# Substitutions in a minibinder against a CN hydrolase domain-containing protein

The target was a CN hydrolase domain-containing protein from Bacillota.

Target sequence: MFYVHLNSVWGGHKVKAGIQMCREIRFPEQWRHLAVHGAEVIFYLTNVKGEDNFPVWNSHLISRAAENQRFIISSNIAASEQGCSSMAVSPKGNILTELPAGEEAVQKVVIDLTEVSDWYLSQSRMDLM

Starting binder: SREELERIIAERRRRALRLELDIVEEADAAEDPAESERRSARELTVPVFASEKSDSPVHEKWVKISDILQEIERLEDELDRQ

This is the structural model for those sequences.
Amino acid sequence: MFYVHLNSVWGGHKVKAGIQMCREIRFPEQWRHLAVHGAEVIFYLTNVKGEDNFPVWNSHLISRAAENQRFIISSNIAASEQGCSSMAVSPKGNILTELPAGEEAVQKVVIDLTEVSDWYLSQSRMDLM
Amino acid sequence: SREELERIIAERRRRALRLELDIVEEADAAEDPAESERRSARELTVPVFASEKSDSPVHEKWVKISDILQEIERLEDELDRQ
Repeated sequence: MFYVHLNSVWGGHKVKAGIQMCREIRFPEQWRHLAVHGAEVIFYLTNVKGEDNFPVWNSHLISRAAENQRFIISSNIAASEQGCSSMAVSPKGNILTELPAGEEAVQKVVIDLTEVSDWYLSQSRMDLM
Repeated sequence: SREELERIIAERRRRALRLELDIVEEADAAEDPAESERRSARELTVPVFASEKSDSPVHEKWVKISDILQEIERLEDELDRQ
């Protein structure tokens, strides 16, 4: 859990963010933990190949954003056999941008943190975790 | 020992986190002031990147992150064998 310090946009306002890596995509409880502790954006860093992973990994990323009502920003290697998309996903599960496989790219995306919601968390069964 | 592996993994995660923070903060600082003035207080500009071959500053940090991610995976595998 960490804060992103934004000097040029917010006058020093901090955004609470989380980070997840590689195999952690398979552990939904860790992403919920970040959300419960106030993360509004979760960065996912991975170096995964294998086109067979594509439907599963991307489904996880979309679900992690939607089920927690948080932004997910994933970054992966630029390989033609990319195992998941480098993409930004909104709290509603919408893909805001998705980078082409196999090409190096850096794309900036504007995310509106007012879309983050605690509604699902307020319904959460923490006693079941 | 298990505790030693956990300590090393935690240190590696902190290094990757610092590099990611640098990438995000650099992207924010490079924003066009005209675009920045149009932002509301709750809008954030974030980078989405895919990098393997580039001489950009993001590429240098990404190569380091990628190496750290591979190392963390090896250490996690070893931890699972404990």

All structures and effects described here were predicted by a model, not measured, and real binding may differ.

## E20Y, L44M and V46T

This mutant was expected to leave affinity about unchanged, so the starting design remained the current lead. In the first helix, Y20 covered target F43 and L45 as glutamate had. On the binder's strand, M44 kept leucine's contacts, while the more polar T46 lost side-chain packing against target I111 but retained its backbone hydrogen bond to V109.

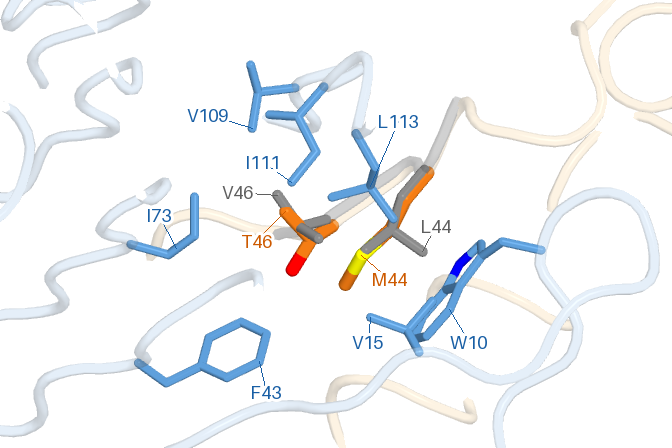
L44M and V46T near target W10, V15, I73 and I111, with old side chains gray, new ones orange and target residues blue. Dashes in these pictures mark polar contacts in a single prediction; the text counts only contacts that most of the models share.

## R13F and L44Y

A large reduction in affinity was expected for this pair, and no reliable complex emerged. R13F removed the first helix's salt bridge to target E24, while L44Y put a bulky ring where leucine had nestled against target W10, V15 and I111. Either could have been responsible.

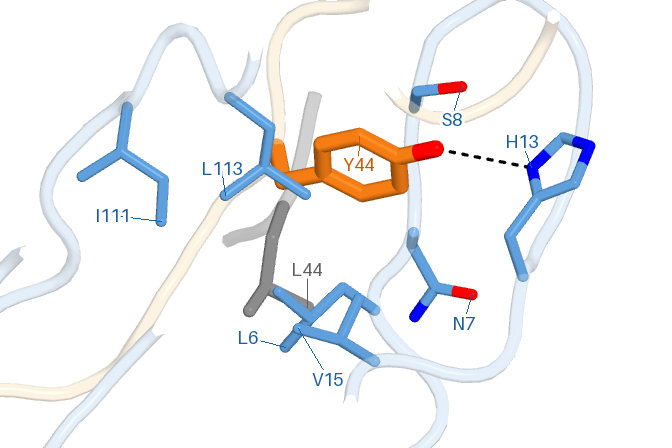
L44Y beside target H13, V15 and I111.

## R42E, E43P and V46D

These substitutions were expected to reduce affinity. The binder shifted, and positions 42 and 43, at the strand's entrance, lost steady contact. R42E reversed a charge that had paired with target E40, and proline may have disturbed the strand. D46 gave up valine's packing on target I73 and I111, a greasy surface ill suited to a carboxylate.

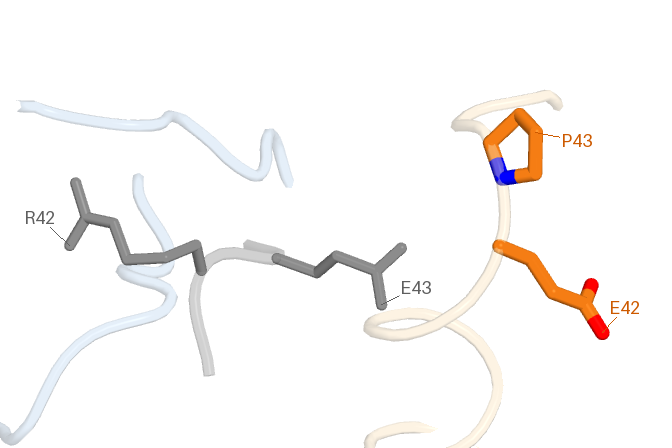
R42E and E43P, with the old binder laid onto the new pose and no target residue close enough to draw.

## V24F and E52N

Affinity was expected to fall for this mutant. F24, in the first helix, touched target F43 just as valine had. In the loop after the strand, N52 hydrogen-bonded to the backbone of target A78, but the backbone bond to E104 disappeared, possibly a poor exchange.

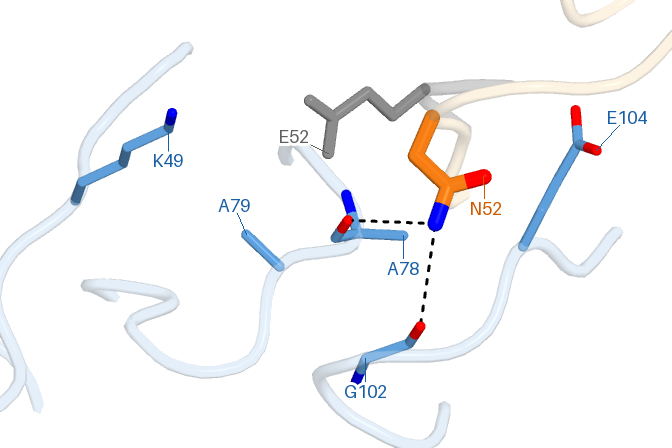
E52N near target A78 and E104.

## A50P and E76Q

Together these were expected to enhance affinity, and the mutant became the current lead. Q76, in the third helix, still lay against target R23 and added hydrogen bonds to R23 and E24. Removing a negative charge near E24 may have offset a cost at the strand's end, where P50 touched target E104 but lost alanine's backbone bond to A105.

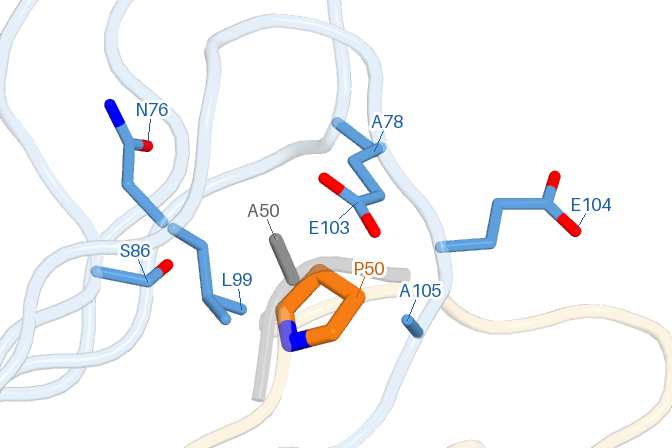
A50P among target A78, E104 and A105.

## R13V, R42V and L69H

This combination was expected to reduce affinity sharply, and the model could not place it with confidence. The valines removed salt bridges to target E24 and E40. In the third helix, a polar histidine replaced the leucine lying against target M21, L45 and T46. The separate costs could not be untangled.

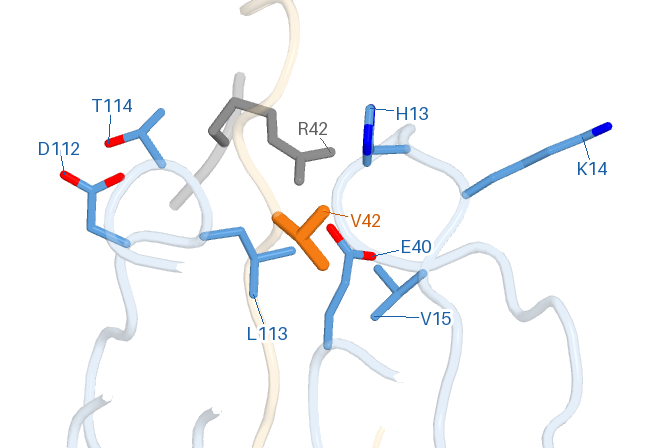
R42V laid onto the earlier design's pose, near target H13, E40 and L113.

## L21V and L69Y

Expected affinity dropped steeply for this pair, with no dependable pose. L21, in the first helix, had reached target L6, S8, W10 and F43, which valine may have been too short to do. Tyrosine may have crowded the site beside target M21 and L45.

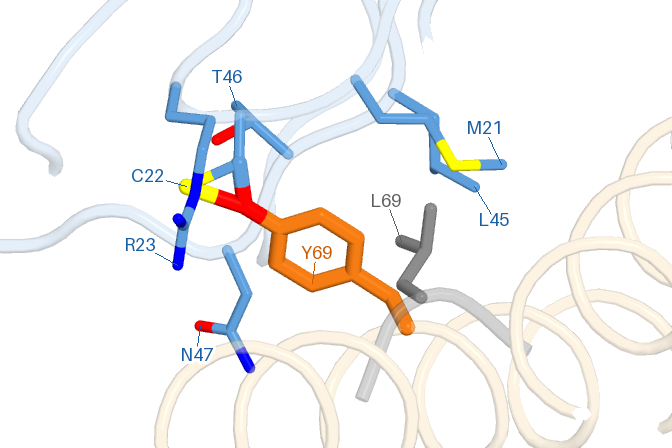
L69Y near target M21, L45 and T46.

## L21W, V24N and F49H

The mutant was expected to reduce affinity. W21 touched target V15 in place of W10, while N24 brought a polar amide against target W10 and F43. On the strand, H49 kept phenylalanine's contacts with target S75 and V106. The first helix also lost contacts with target F2 and H5, suggesting that it sat less well.

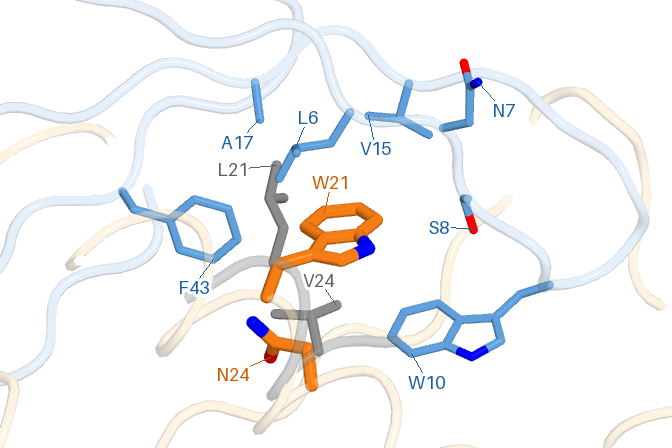
L21W and V24N beside target W10, V15 and F43.

## R13A and Q76R

Lower affinity was expected from these substitutions. A13 only grazed the target, losing arginine's bonds to target F2 and E24. R76 forfeited glutamine's hydrogen bonds and placed a positive charge beside target R23, where repulsion was likely.

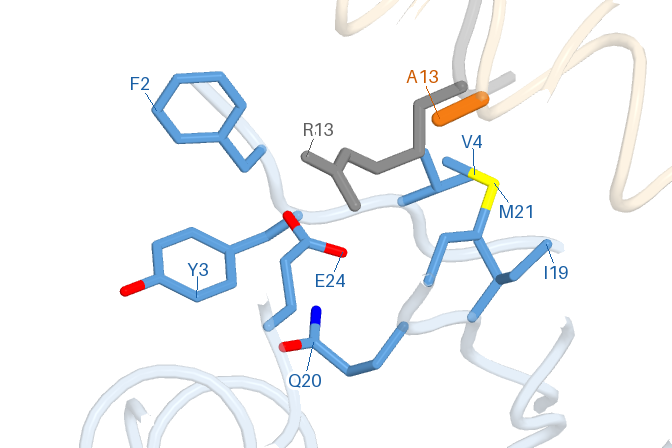
R13A near target F2, I19 and E24.

## R42M, P47N and K53H

This mutant was expected to reduce affinity, and its pose shifted. M42 still touched target L113 but lost the backbone bond to it and the salt bridge to E40. On the strand, N47 gained a backbone bond to target S75 where proline had made little contact, and the loop residue H53 lost lysine's faint touch on target E104. Position 42 seemed the likeliest culprit.

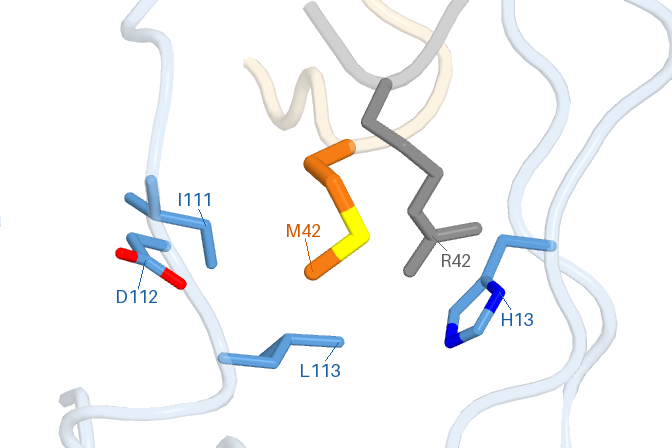
R42M near target H13 and L113, with the old binder laid onto the new pose.

## E43M and P50S

An enhancement in affinity was expected, and this mutant took over as the current lead. M43 lay against target V110 and D112 without glutamate's like-charge conflict with D112. Serine, which has the backbone NH that proline lacks, restored the bond to target A105 and added a hydrogen bond to S86. Both plausibly helped.

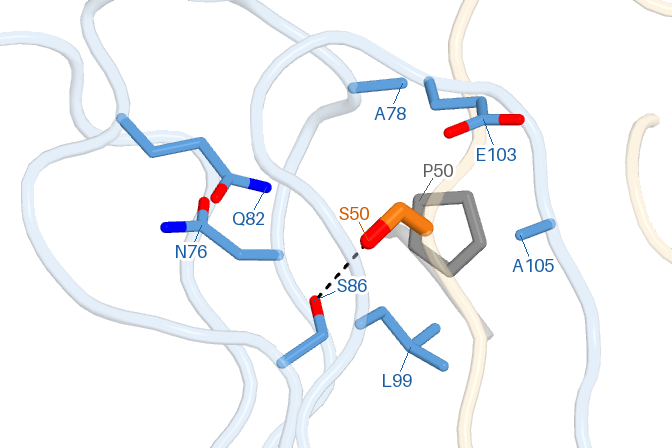
P50S among target A78, S86 and A105.

## E31L and S50E

These were expected to reduce affinity. Loop position 31 made no steady contact before or after. E50 kept serine's interactions and also reached target Q82 and L99, so the contacts did not explain the decline. Partly burying a charge may have been costly.

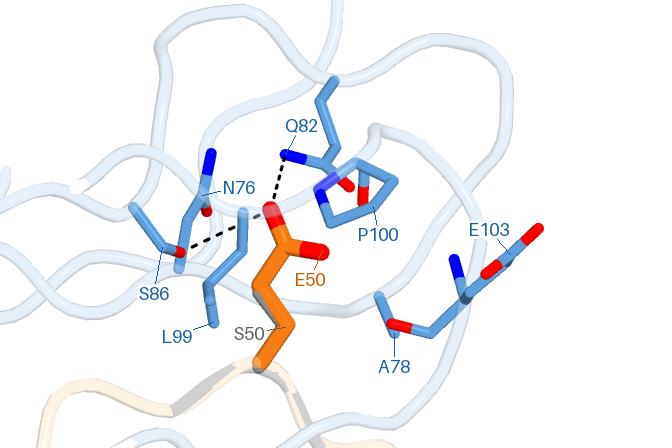
S50E near target Q82, S86 and L99.

## R18K and E20K

This pair in the first helix was expected to reduce affinity greatly. K18 lost arginine's marginal contact with target H5, and K20 kept target F43 but let go of L45. Hydrogen bonds from the strand to target S86 also vanished. Lysine may have suited the hydrophobic patch poorly, though the size of the effect was hard to explain.

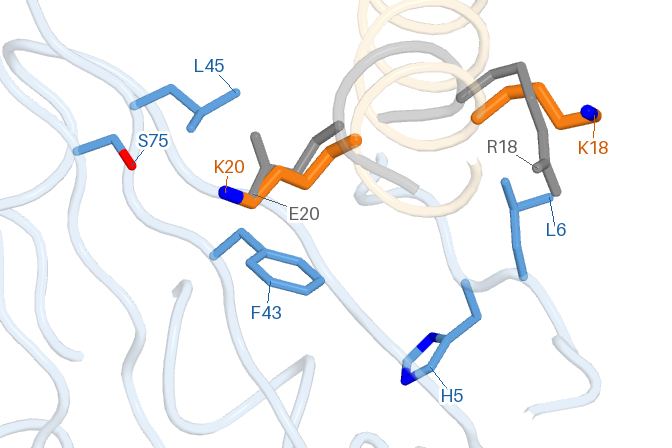
E20K and R18K with target H5, F43 and L45.

## A27V, R39M and L69V

Little change in affinity was expected, and the current lead stayed. V27, in the first helix, traded a backbone bond to target K108 for packing against it. The loop residue M39 covered target V110 as arginine had. V69 held target M21 and L45, losing C22 but gaining I77.

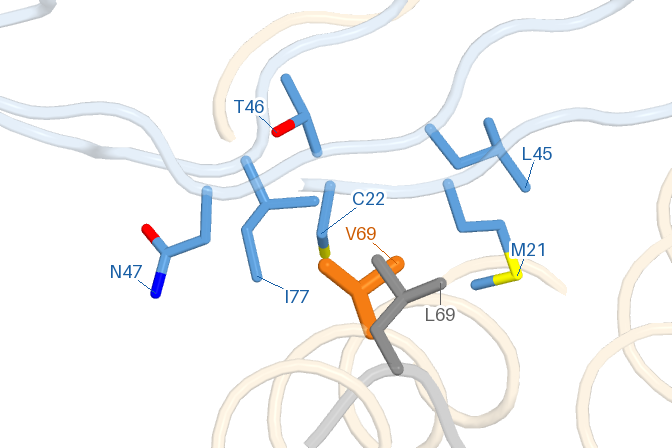
L69V beside target M21, L45 and I77.

## E52L and D80E

Expected affinity was essentially the same, so neither substitution was kept. L52 exchanged contact with target I77 and a backbone bond to E104 for packing on A78 and E104. In the third helix, E80 preserved the salt bridge to target R23, suggesting that either acid could serve.

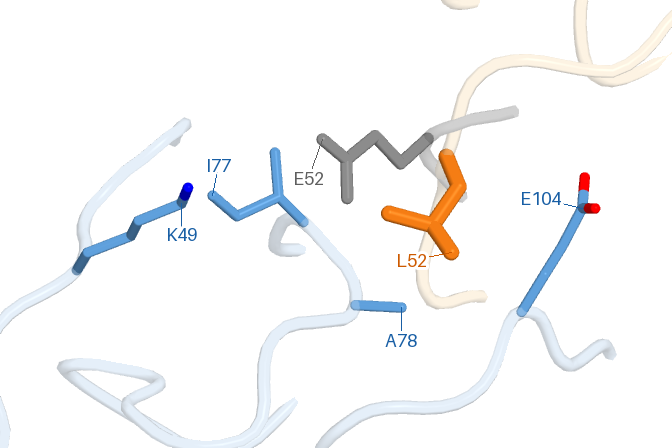
E52L near target I77, A78 and E104.

## E20M, S36R and L69V

The mutant was expected to enhance affinity and became the current lead. M20 offered target F43 and L45 a hydrophobic partner in place of a charged one. R36, in the second helix, gave up serine's contacts with target W10, and V69 kept only target M21 and L45. Since L69V had also appeared in a neutral mutant, methionine was an appealing explanation, but it was never tested alone.

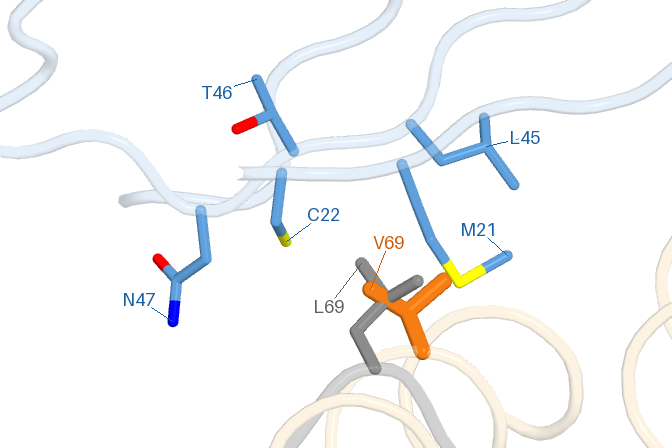
L69V beside target M21 and L45.

## R39G and V46F

A severe loss of affinity was expected here. G39 abandoned target V110 and probably loosened its loop. F46 kept valine's contacts and added target V41, so the contacts alone did not account for the loss, although the ring may have strained the strand's fit.

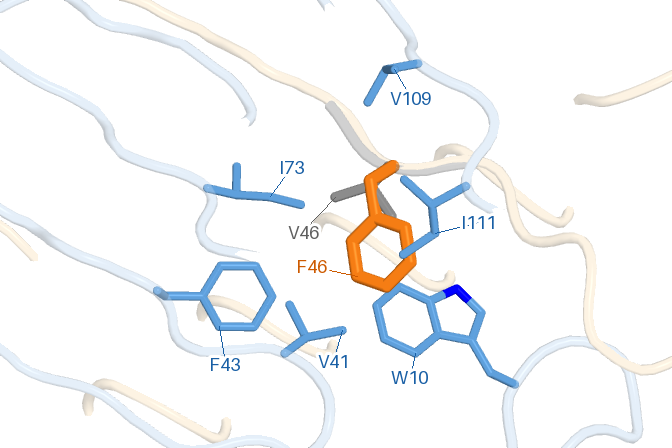
V46F among target V41, F43, I73 and I111.

## M43Y and S50Y

The paired tyrosines were expected to reduce affinity. Y43 touched target V110 but no longer D112. Y50 spread over target I77, A78, E103 and E104, sacrificing serine's hydrogen bonds to Q82 and E103. Neighboring backbone bonds to target S86 and N76 were also lost, perhaps because the ring displaced the strand's end.

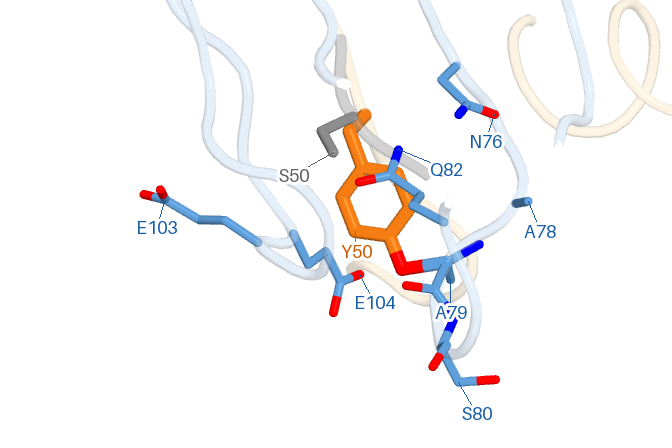
S50Y near target A78, Q82 and E103.

## R13K, L44M and W62L

This mutant was expected to have about the same affinity and was not carried forward. K13 preserved the salt bridge to target E24 and added a hydrogen bond to Q20, while M44 swapped packing on target V15 for I111. In the third helix, L62 lost tryptophan's contacts with target L45, S75 and I77, so gains and losses may have canceled.

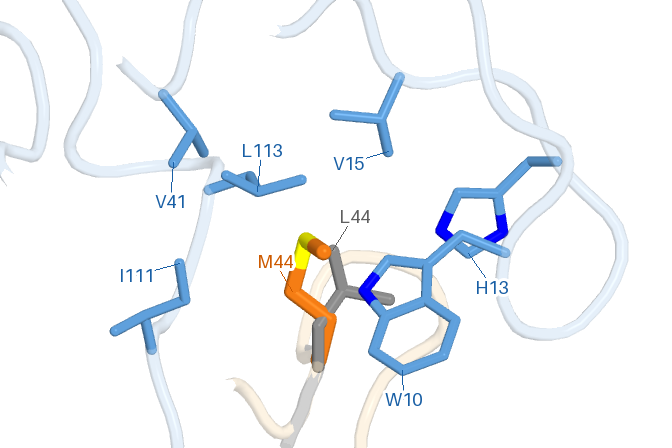
L44M among target W10, V15, I111 and L113.

## The final design and what the predictions favor

The best design carried E20M, S36R, E43M, A50S, L69V and E76Q. It had a confidently modelled interface and was expected to have far higher affinity than the start.

Final binder: SREELERIIAERRRRALRLMLDIVEEADAAEDPAERERRSARMLTVPVFSSEKSDSPVHEKWVKISDIVQEIERLQDELDRQ

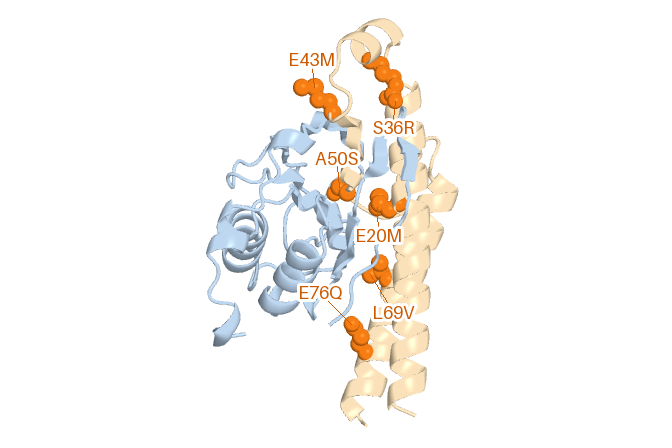
The final complex, with the target pale blue, the binder pale orange and side chains that differ from the start as orange spheres.

The predictions favored a binder strand paired by backbone bonds along target A105 to L113, with helices covering the neighboring hydrophobic surface. Since substitutions always came in groups, individual preferences remain inferences.

On the binder's strand, the favored pattern was uncharged methionine at 43 beside target D112, leucine or methionine at 44, compact valine at 46, and serine at 50, small and able to hydrogen-bond. In the helices, it was methionine at 20 against target F43 and L45, leucine at 21, valine at 24, and valine or leucine at 69 against target M21.

Around this core, the predictions favored a positive residue at binder position 13 for target E24 and arginine at 42 for target E40. Target R23 was best met by glutamine at 76 and acids at 73, 77 and 80.

The choices to avoid, all found in mutants with lower expected affinity, were aromatic rings at binder positions 21, 24, 44, 46, 50 and 69, aspartate at 46, glutamate at 50, lysine at 20, arginine at 76, and loss of the positive charge at 13 or 42.